A histidine at the end of a helix supplies the only aromatic ring at this site on the target, a disulfide oxidoreductase. Around it lie aliphatic, polar and charged side chains, mostly on helices.

Target sequence: MVKKIVKKGDLIGEVIKNFPESAIVMLSHGLNCVGCHANELETIEEGAAVHGLINEEIKQMINEINQIINKN

Starting antibody Fv: VH: EVQLVESGGGLVQPGRSLRLSCTASGFNLDNYFIDWVRQAPGKGLEWVAEIIYFQDFIHTEYAESVKGRFTISRDDSKSIVYLQMNSLRTEDTALYYCTRRSLRGVSPYDGRAMTVWGKGTTVTVSS VL: DIQMTQSPSSVSASVGDRVTITCRASQSIRKNLNWYQQKPGKAPKLLIYKTSSLKSGVPSRFSGSGSGTDFTLTISSLQPEDFASYFCQQYAYLRLTFGGGTKVEME

A model of the two together, with the target as the first chain:
């Protein structure tokens, strides 16, 4: 089984394209324009900062993304 | 007038099955988590399962204690969330609540918290 | 999964007392913690979200604090309507978990 890993430096558009379930996590953390063309080329860290997440909150969001994409 | 009403509880023997319903009114189930939380007599709260429909994607999650035995599902046409409970055990005896959590975390007042609760439905698993 | 250890399991107190309830997480949940109140025969009710933010309509005698693994709910001056059970709940991870609860009862 290949373990999937998303990092804060990954592009939002690529992460959602590869792991659609990650959008649920991003929306729950207030990234409400997920899927918008303006955010397609932003990293997760960049998009999160625009929406007011601090580093600790970004780390939590990334952990949740990695949990949801590696679920059976 | 957001409401959740649980139904389908009862007395059943170990090893049997029971299906609970959570009927939602006053809101659209889309983009909300519906969670099942149970409380054994005289005990604390235990999270059981959750479901959310988001666009074309369905997300479900289960507590380890029920995984493989319980299935959460949704009937969009009736605004009902179901908890199918198979292979019931005496330790599944509890009052079962359904609750609503917002998917979108833009409201600082709700903090991804369970803000809407039903009154619960009782499940008793006894020989 | 994250274990939430709540203490004490019960406390006997009088109106006007200061009551402190603690909740400890088995690993860091940062500030991702909610507190609920449950009165006998009723469904739980949200008191505090994100560690320290009071839900609308909750009296200011309730306060929450903490970060990481250790969290506290304080009732500064207990009122008759505050005799109830209190539960912490983490939401730092996808599988939500509750603390075991603390029953606040009249001495």
């Amino acid at each position: 089984m290949v373990k999937k890993i998303v990092k804060k430096g990954d592009l939002i558009g690529e992460v959602i394209k590869n792991f659609p379930e990650s959008a649920i996590v991003m929306l729950s953390h207030g990234l409400n324009c997920v899927g918008c063309h303006a955010n397609e080329l932003e990293t997760i860290e960049e998009g999160a900062a625009v929406h007011g997440l601090i580093n600790e909150e970004i780390k939590q969001m990334i952990n949740e993304i990695n949990q949801i994409i590696n679920k059976n | 007038e957001v409401q959740l009403v649980e139904s389908g509880g009862g007395l059943v023997q170990p090893g049997r099955s029971l299906r609970l319903s959570c009927t939602a009114s006053g809101f659209n189930l889309d983009n909300y988590f519906i969670d099942w939380v149970r409380q054994a007599p005289g005990k604390g709260l235990e999270w059981v399962a959750e479901i959310i429909y988001f666009q074309d994607f369905i997300h479900t999650e289960y507590a380890e204690s029920v995984k493989g035995r319980f299935t959460i599902s949704r009937d969009d046409s009736k605004s009902i969330v179901y908890l199918q409970m198979n292979s019931l055990r005496t330790e599944d005896t509890a009052l079962y609540y359904c609750t609503r959590r917002s998917l979108r975390g833009v409201s600082p007042y709700d903090g991804r918290a369970m803000t809407v609760w039903g009154k619960g439905t009782t499940v008793t698993v006894s020989s | 999964d994250i274990q939430m250890t709540q203490s004490p399991s019960s406390v006997s107190a009088s109106v006007g007392d200061r009551v402190t309830i603690t909740c400890r997480a088995s690993q860091s949940i940062r500030k991702n913690l909610n507190w609920y109140q449950q009165k006998p025969g009723k469904a739980p009710k949200l008191l505090i979200y994100k560690t320290s933010s009071l839900k609308s309509g909750v009296p200011s005698r309730f306060s929450g604090s903490g970060s990481g693994t250790d969290f506290t709910l304080t009732i500064s001056s207990l009122q008759p309507e505050d005799f109830a059970s209190y539960f912490c709940q983490q939401y730092a991870y996808l599988r939500l978990t509750f603390g075991g609860g603390t029953k606040v009862e009249m001495e």

Every structure and outcome here comes from computational prediction, and none has been tested in the laboratory. Binder residues carry H: for the heavy chain or L: for the light chain, and target residues have no prefix. Numbering runs sequentially along each chain. Each round is compared with the parent sequence, the best design up to that point.

## Round 1

The swap L:Y93R, in CDR-L3, leaves predicted binding essentially unchanged. The model cannot place the antibody reliably with either the aromatic ring or the positive charge here, so there are no contacts to compare. The starting design remains the parent sequence.

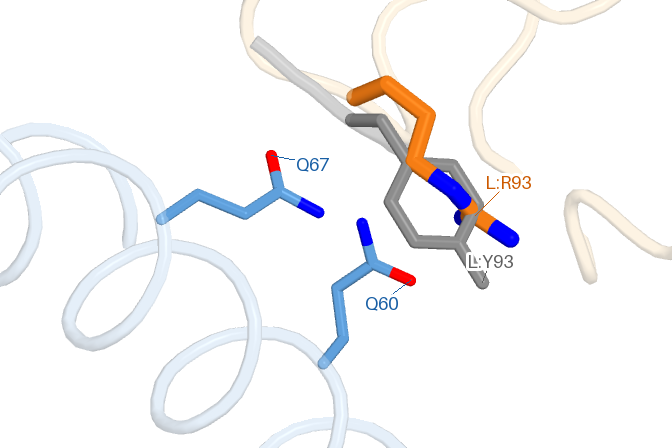
L:Y93R with target Gln60 and Gln67, showing the old side chain in gray, the new one in orange and target residues in blue. The close-ups each come from a single predicted structure, whose polar contacts are dashed; some don't hold up in repeat predictions, and the text doesn't count them.

## Round 2

H:V106S + H:R112G + L:R30K + L:Y93N is predicted to weaken binding. The swaps shrink side chains in CDR-H3 and CDR-L3 while keeping a positive charge in CDR-L1. Neither design docks convincingly, so contacts cannot explain the loss.

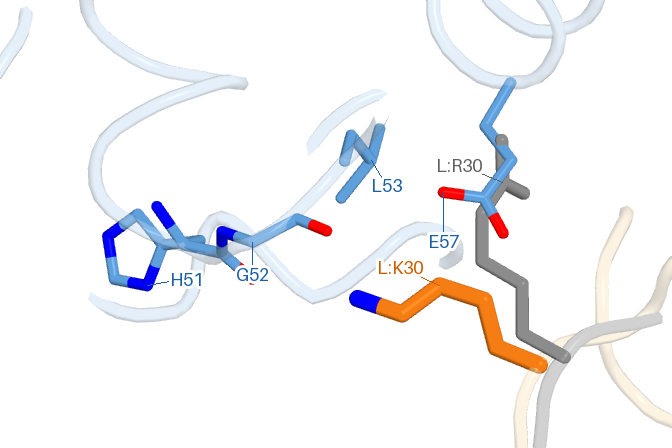
L:R30K with target His51, Gly52, Leu53 and Glu57, the old binder overlaid on the new pose.

## Round 3

With L:N32K, predicted binding stays about level. A short amide in CDR-L1 becomes a long, positively charged side chain, but the binding mode remains uncertain. The swap is not kept.

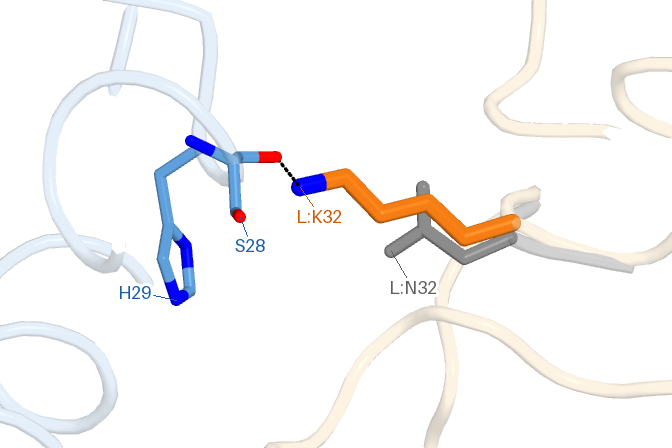
L:N32K with target Ser28 and His29, the old binder overlaid on the new pose.

## Round 4

H:F54R + H:F57D + H:R104K + L:R30H is less likely to bind, by the model. Two CDR-H2 phenylalanines become charged, which may remove useful nonpolar surface, though there is no dependable structure to confirm it.

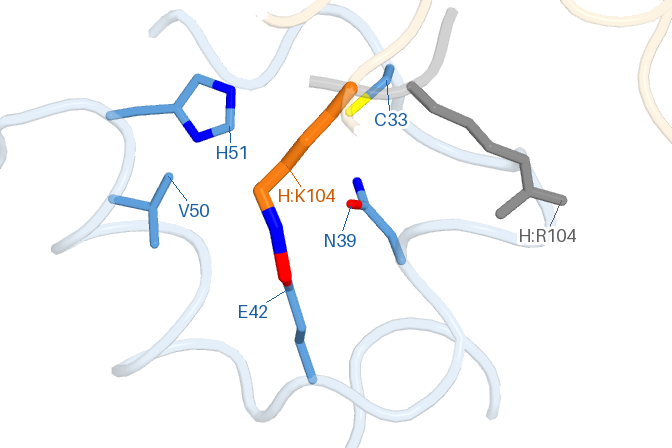
H:R104K with target Cys33, Asn39, Glu42, Val50 and His51, the old binder overlaid on the new pose.

## Round 5

H:R104S makes no appreciable difference to predicted binding. The antibody's placement stays unresolved, and the result suggests that this long CDR-H3 arginine offers the parent sequence little more than a serine would. The swap is set aside.

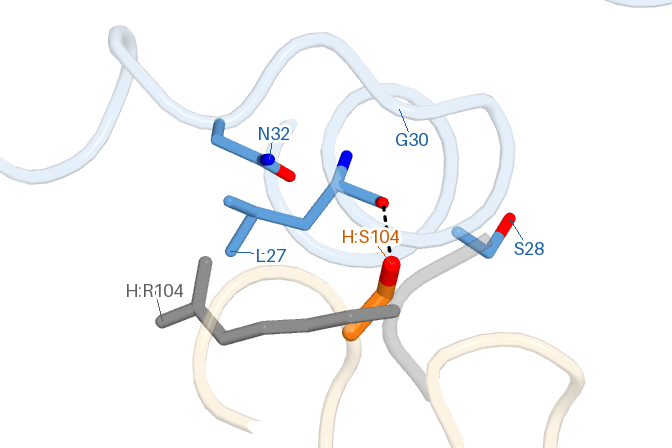
H:R104S with target Leu27, Ser28, Gly30 and Asn32.

## Round 6

H:H59F + L:R30K + L:Y93H + L:L94H reduces predicted binding. CDR-H2 gains a nonpolar ring, while adjacent CDR-L3 residues become more polar histidines. Without a trustworthy complex, the cause stays open.

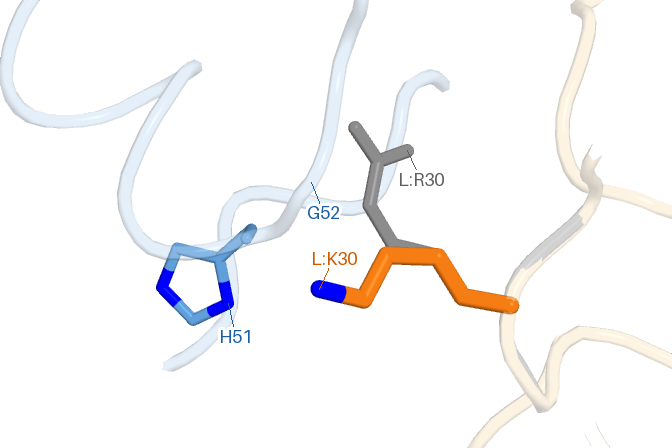
L:R30K with target His51 and Gly52, the old binder overlaid on the new pose.

## Round 7

L:Y93E is predicted to weaken binding. Arginine is tolerated here in round 1, so the negative charge is a likelier problem than the missing ring. Repulsion from target glutamates is plausible, but the geometry is too uncertain to show it.

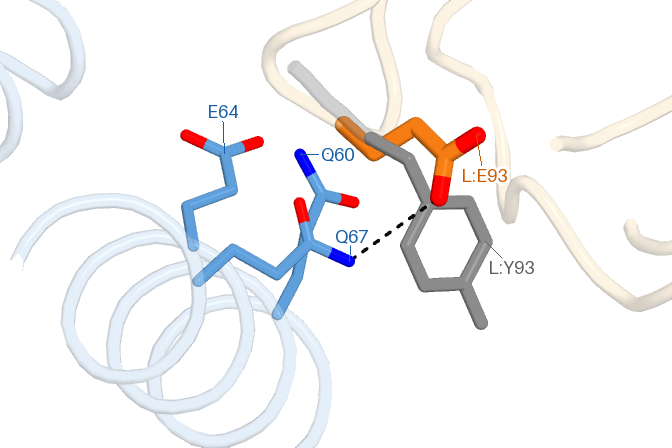
L:Y93E with target Gln60, Glu64 and Gln67.

## Round 8

With H:F57K + H:L103Q + H:V106H + H:R112S, predicted binding is reduced. Three hydrophobic heavy-chain loop residues turn polar or charged, and an arginine becomes serine. No reliable contacts explain the result, and the starting design is still the parent sequence.

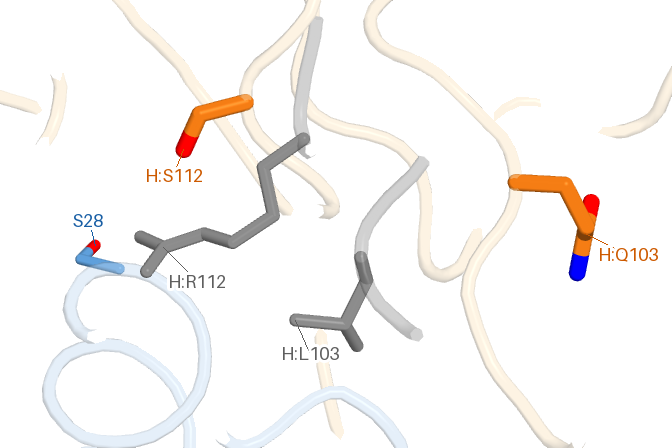
H:R112S and H:L103Q with target Ser28, the old binder overlaid on the new pose.

## Round 9

H:F54Y + H:R104P + L:R30I + L:N32K is predicted to strengthen binding and becomes the parent sequence. The antibody now settles into a defined position. H:Tyr54 lies against Ile24 and Leu27, and H:Pro104 fits over Leu27, Ser28 and Gly30. In CDR-L1, L:Ile30 rests along Glu56, Glu57 and Gln60, while L:Lys32 makes a hydrogen bond to His29 and a salt bridge with Glu57.

A ring suits the aliphatic patch, proline may stiffen CDR-H3, and lysine complements the acid. No swap can take the credit alone. L:N32K by itself is neutral in round 3, so any benefit from it probably depends on the others.

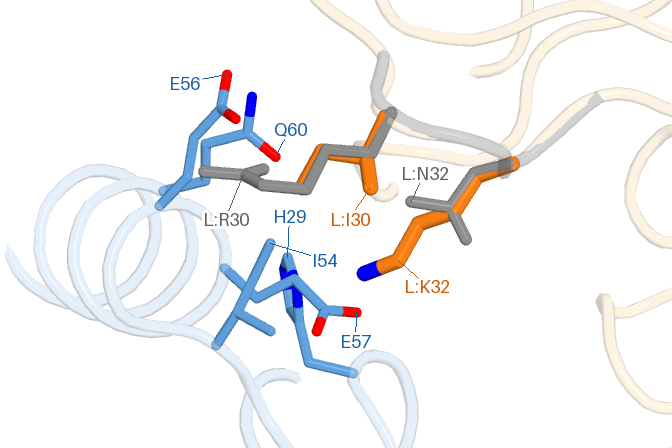
L:R30I and L:N32K with target His29, Ile54, Glu56, Glu57 and Gln60, the old binder overlaid on the new pose.

## Round 10

H:P104N + H:R112V + L:S28D + L:L94V lowers predicted binding, and the defined position is lost. In the parent sequence, H:Pro104 and H:Arg112 both meet target Ser28, L:Ser28 hydrogen-bonds to Glu56 and Gln60, and L:Leu94 has a backbone hydrogen bond with Glu64. An aspartate beside Glu56 could be repelled, although any of the swaps may contribute.

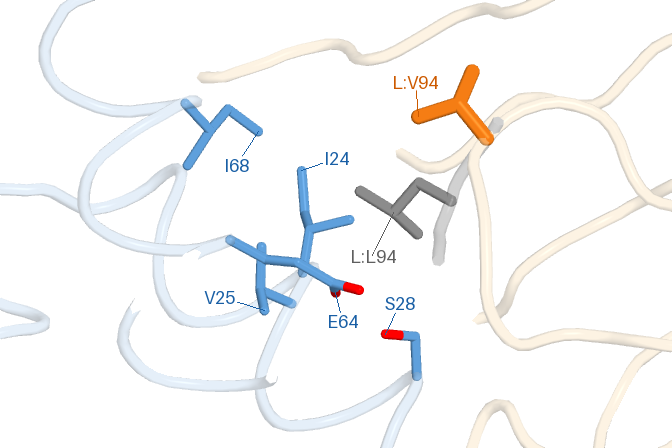
L:L94V with target Ile24, Val25, Ser28, Glu64 and Ile68.

## Round 11

H:R112L + L:Y91S improves predicted binding, and both swaps are carried forward. H:Leu112 sits against target Ser28 as the arginine does, but without bringing a charge to that neutral residue. L:Ser91 grazes the same serine, whereas L:Tyr91 has no consistent target contact. The smaller side chains may let the loops seat better, though the contacts change too little to say.

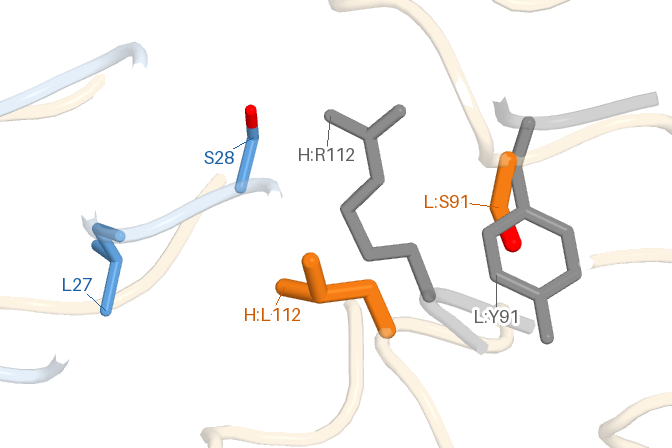
H:R112L and L:Y91S with target Leu27 and Ser28.

## Round 12

H:H59M + L:I30R + L:A92Y + L:L94N is much less likely to bind, by the model, and no longer docks reliably. The parent sequence has H:His59 against Ile24 and L:Ile30 against Glu56 and Glu57, with backbone hydrogen bonds linking L:Ala92 to His29 and L:Leu94 to Glu64. Tyrosine may be too bulky where alanine approaches so closely, but that swap is not isolated.

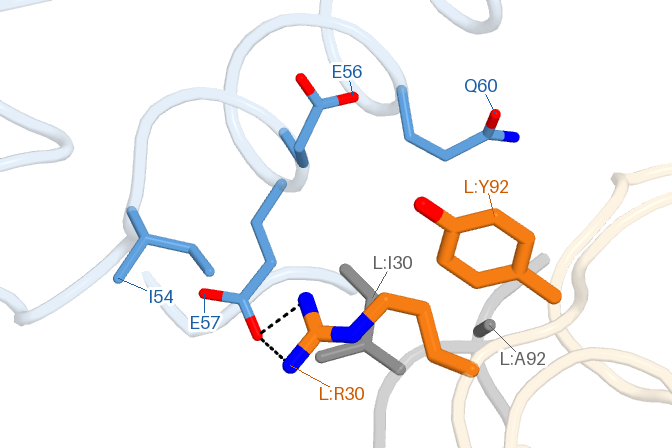
L:I30R and L:A92Y with target Ile54, Glu56, Glu57 and Gln60.

## Round 13

H:P104G + L:I30R + L:S91Y + L:Y93I sharply reduces predicted binding and leaves the complex unresolved. Flexible glycine replaces the proline lying on Leu27 and Gly30, and isoleucine cannot reproduce the hydrogen bond from L:Tyr93 to Gln60. Bulk also returns at L:91. L:Arg30 features in this loss and the previous one, suggesting that nearby glutamates do not guarantee a good place for arginine.

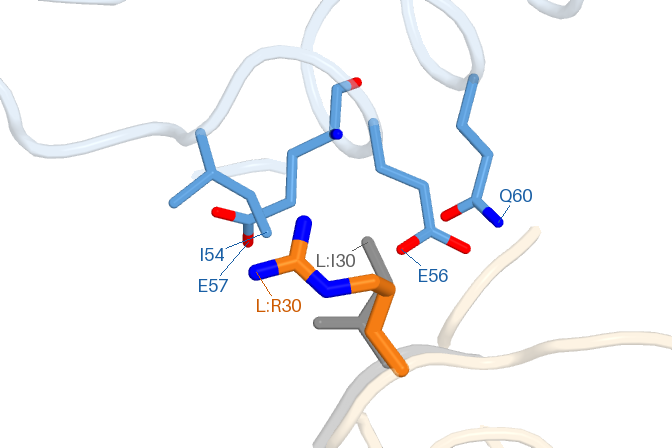
L:I30R with target Ile54, Glu56, Glu57 and Gln60, the variant overlaid on the earlier design's pose.

## Round 14

H:N31F + H:L112V + L:S28R + L:K32R is predicted to weaken binding greatly, and the antibody's placement becomes uncertain. In the parent sequence, H:Asn31 only skims Leu27 and Val34, H:Leu112 covers target Ser28, and L:Ser28 and L:Lys32 make the polar contacts of CDR-L1. Arginine keeps the charge at L:32, but its broader tip may fit poorly by His29 and Glu57. The other changes in size could matter as much.

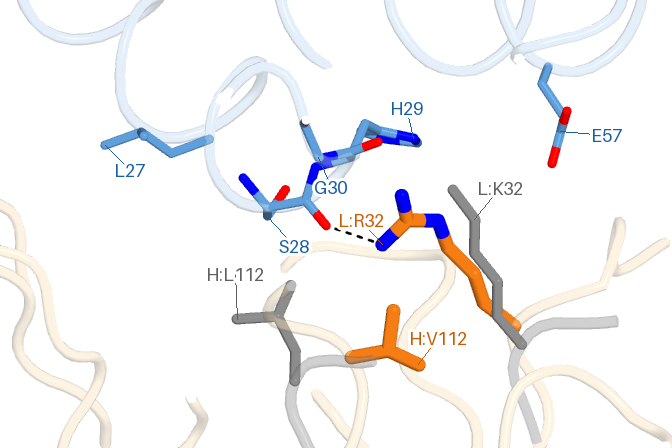
L:K32R and H:L112V with target Leu27, Ser28, His29, Gly30 and Glu57.

## Round 15

With L:Y93R, predicted binding is improved, and the swap joins the parent sequence. The tyrosine hydrogen-bonds to Gln60 and leans on Gln60 and Glu64. Arginine stays against Glu64 but hydrogen-bonds to Gln67, farther along the helix. Elsewhere, H:Tyr54 loses contact with Ala23, and H:Lys67 is no longer close to the like-charged Lys71.

A positive charge may suit this acidic helix, consistent with the glutamate result in round 7, although no salt bridge appears for L:Arg93. The same swap is neutral in round 1, so it seems to help only once the rest of the interface is in place.

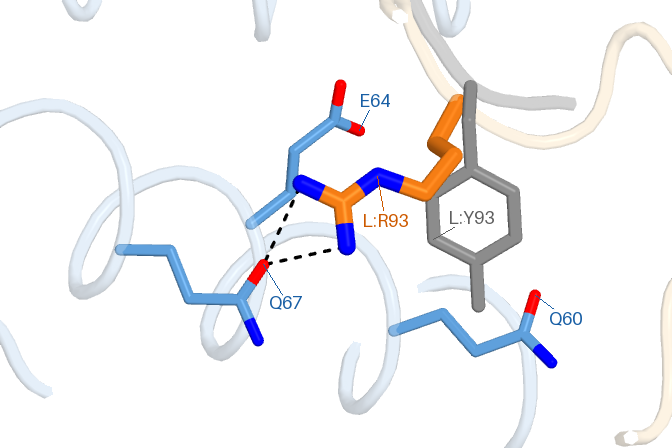
L:Y93R with target Gln60, Glu64 and Gln67.

## Round 16

H:L103G + L:R93V causes a large drop in predicted binding. H:Leu103 presses against Leu27, which glycine hardly reaches. L:Val93 gives up the hydrogen bond to Gln67 and only brushes Glu64. Unedited residues change too: H:Tyr54 trades Leu27 for Ala23, and H:Pro104 leaves Ser28 and Gly30. Together, the shorter side chains appear to loosen the wider interface.

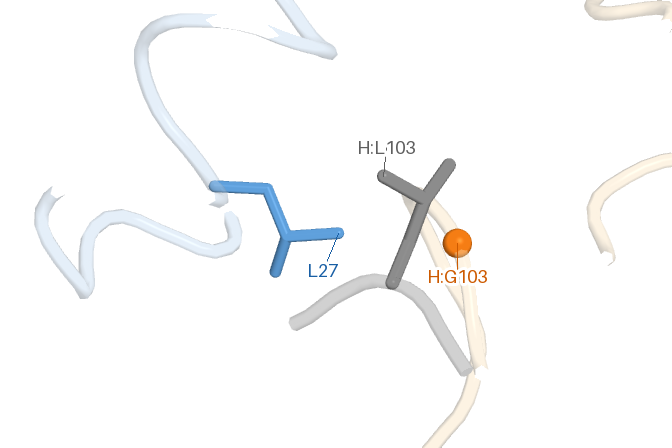
H:L103G with target Leu27, the old binder overlaid on the new pose.

## Round 17

H:F57H + H:G105S + L:A92N + L:L94V is far less likely to bind, by the model. H:Phe57 spans Pro20, Glu21 and Ile24, whereas histidine keeps only Pro20. L:Val94 touches Glu64 but lacks the backbone hydrogen bond seen with leucine. H:Ser105 gains firmer contact with Asn32, and L:Asn92 hydrogen-bonds to Gln60, but these additions apparently do not offset the losses.

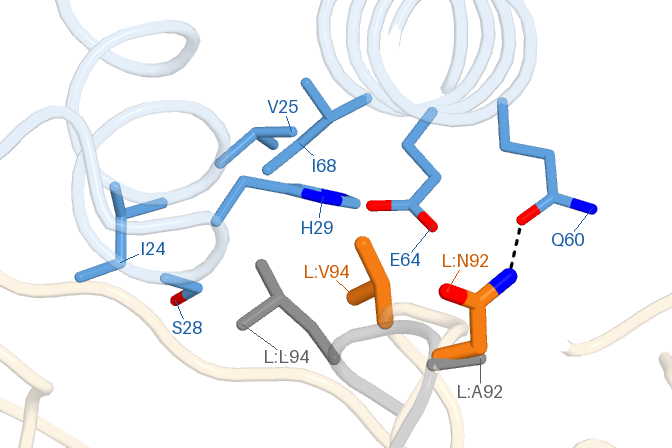
L:L94V and L:A92N with target Ile24, Ser28, His29, Gln60 and Glu64.

## Round 18

L:L94Y is predicted to weaken binding substantially. The backbone hydrogen bond with Glu64 disappears, and tyrosine makes only glancing contact with Gln67 and Ile68. As this is a lone swap, the loss traces to this position. The ring probably displaces the loop, which shows how a backbone contact can depend on side-chain shape.

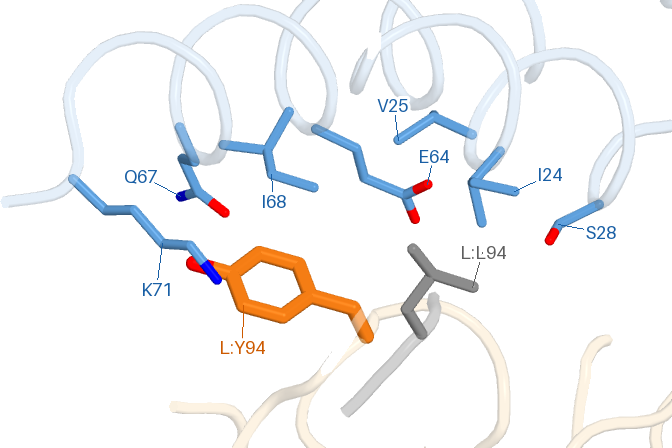
L:L94Y with target Ile24, Val25, Ser28, Glu64, Gln67, Ile68 and Lys71.

## What the predictions favor

The best design is the parent sequence from round 15, carrying H:F54Y + H:R104P + H:R112L + L:R30I + L:N32K + L:Y91S + L:Y93R. Its predicted binding is much improved over the start, and its interface is modelled with moderate confidence.

Final sequence: VH: EVQLVESGGGLVQPGRSLRLSCTASGFNLDNYFIDWVRQAPGKGLEWVAEIIYYQDFIHTEYAESVKGRFTISRDDSKSIVYLQMNSLRTEDTALYYCTRRSLPGVSPYDGLAMTVWGKGTTVTVSS VL: DIQMTQSPSSVSASVGDRVTITCRASQSIIKKLNWYQQKPGKAPKLLIYKTSSLKSGVPSRFSGSGSGTDFTLTISSLQPEDFASYFCQQSARLRLTFGGGTKVEME

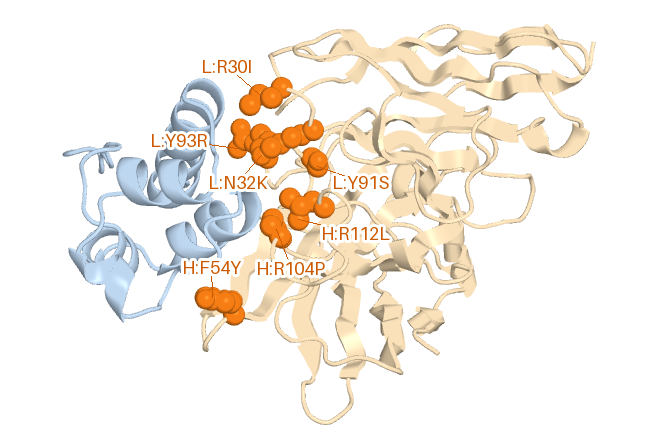
The final complex, with the target in pale blue, the binder in pale orange and side chains that differ from the start as orange spheres.

On the heavy chain, the predictions favor aromatic and aliphatic cover for the stretch from Pro20 to Gly30. H:Phe33, H:Ile52, H:Tyr54, H:Phe57 and H:His59 gather around Ile24, H:Leu103 meets Leu27, and H:Pro104 and H:Leu112 cover Ser28. At the edge, framework H:Glu61 forms a salt bridge with Lys71.

On the light chain, they favor well-placed polar groups facing His29 and the acidic helix. These are lysine at L:32 for His29 and Glu57, serine at L:28 for Glu56 and Gln60, and arginine at L:93 for Glu64 and Gln67. Isoleucine at L:30 lies along that helix, leucine at L:94 preserves the backbone bond with Glu64, and L:91 and L:92 are small.

Single swaps argue against tyrosine at L:94 and, in the starting design, glutamate at L:93. Grouped swaps argue less firmly against glycine at H:103 or H:104, polar replacements for H:Phe57, charged residues at L:28, arginine at L:30, larger residues at L:92, and valine in place of leucine at H:112 or L:94.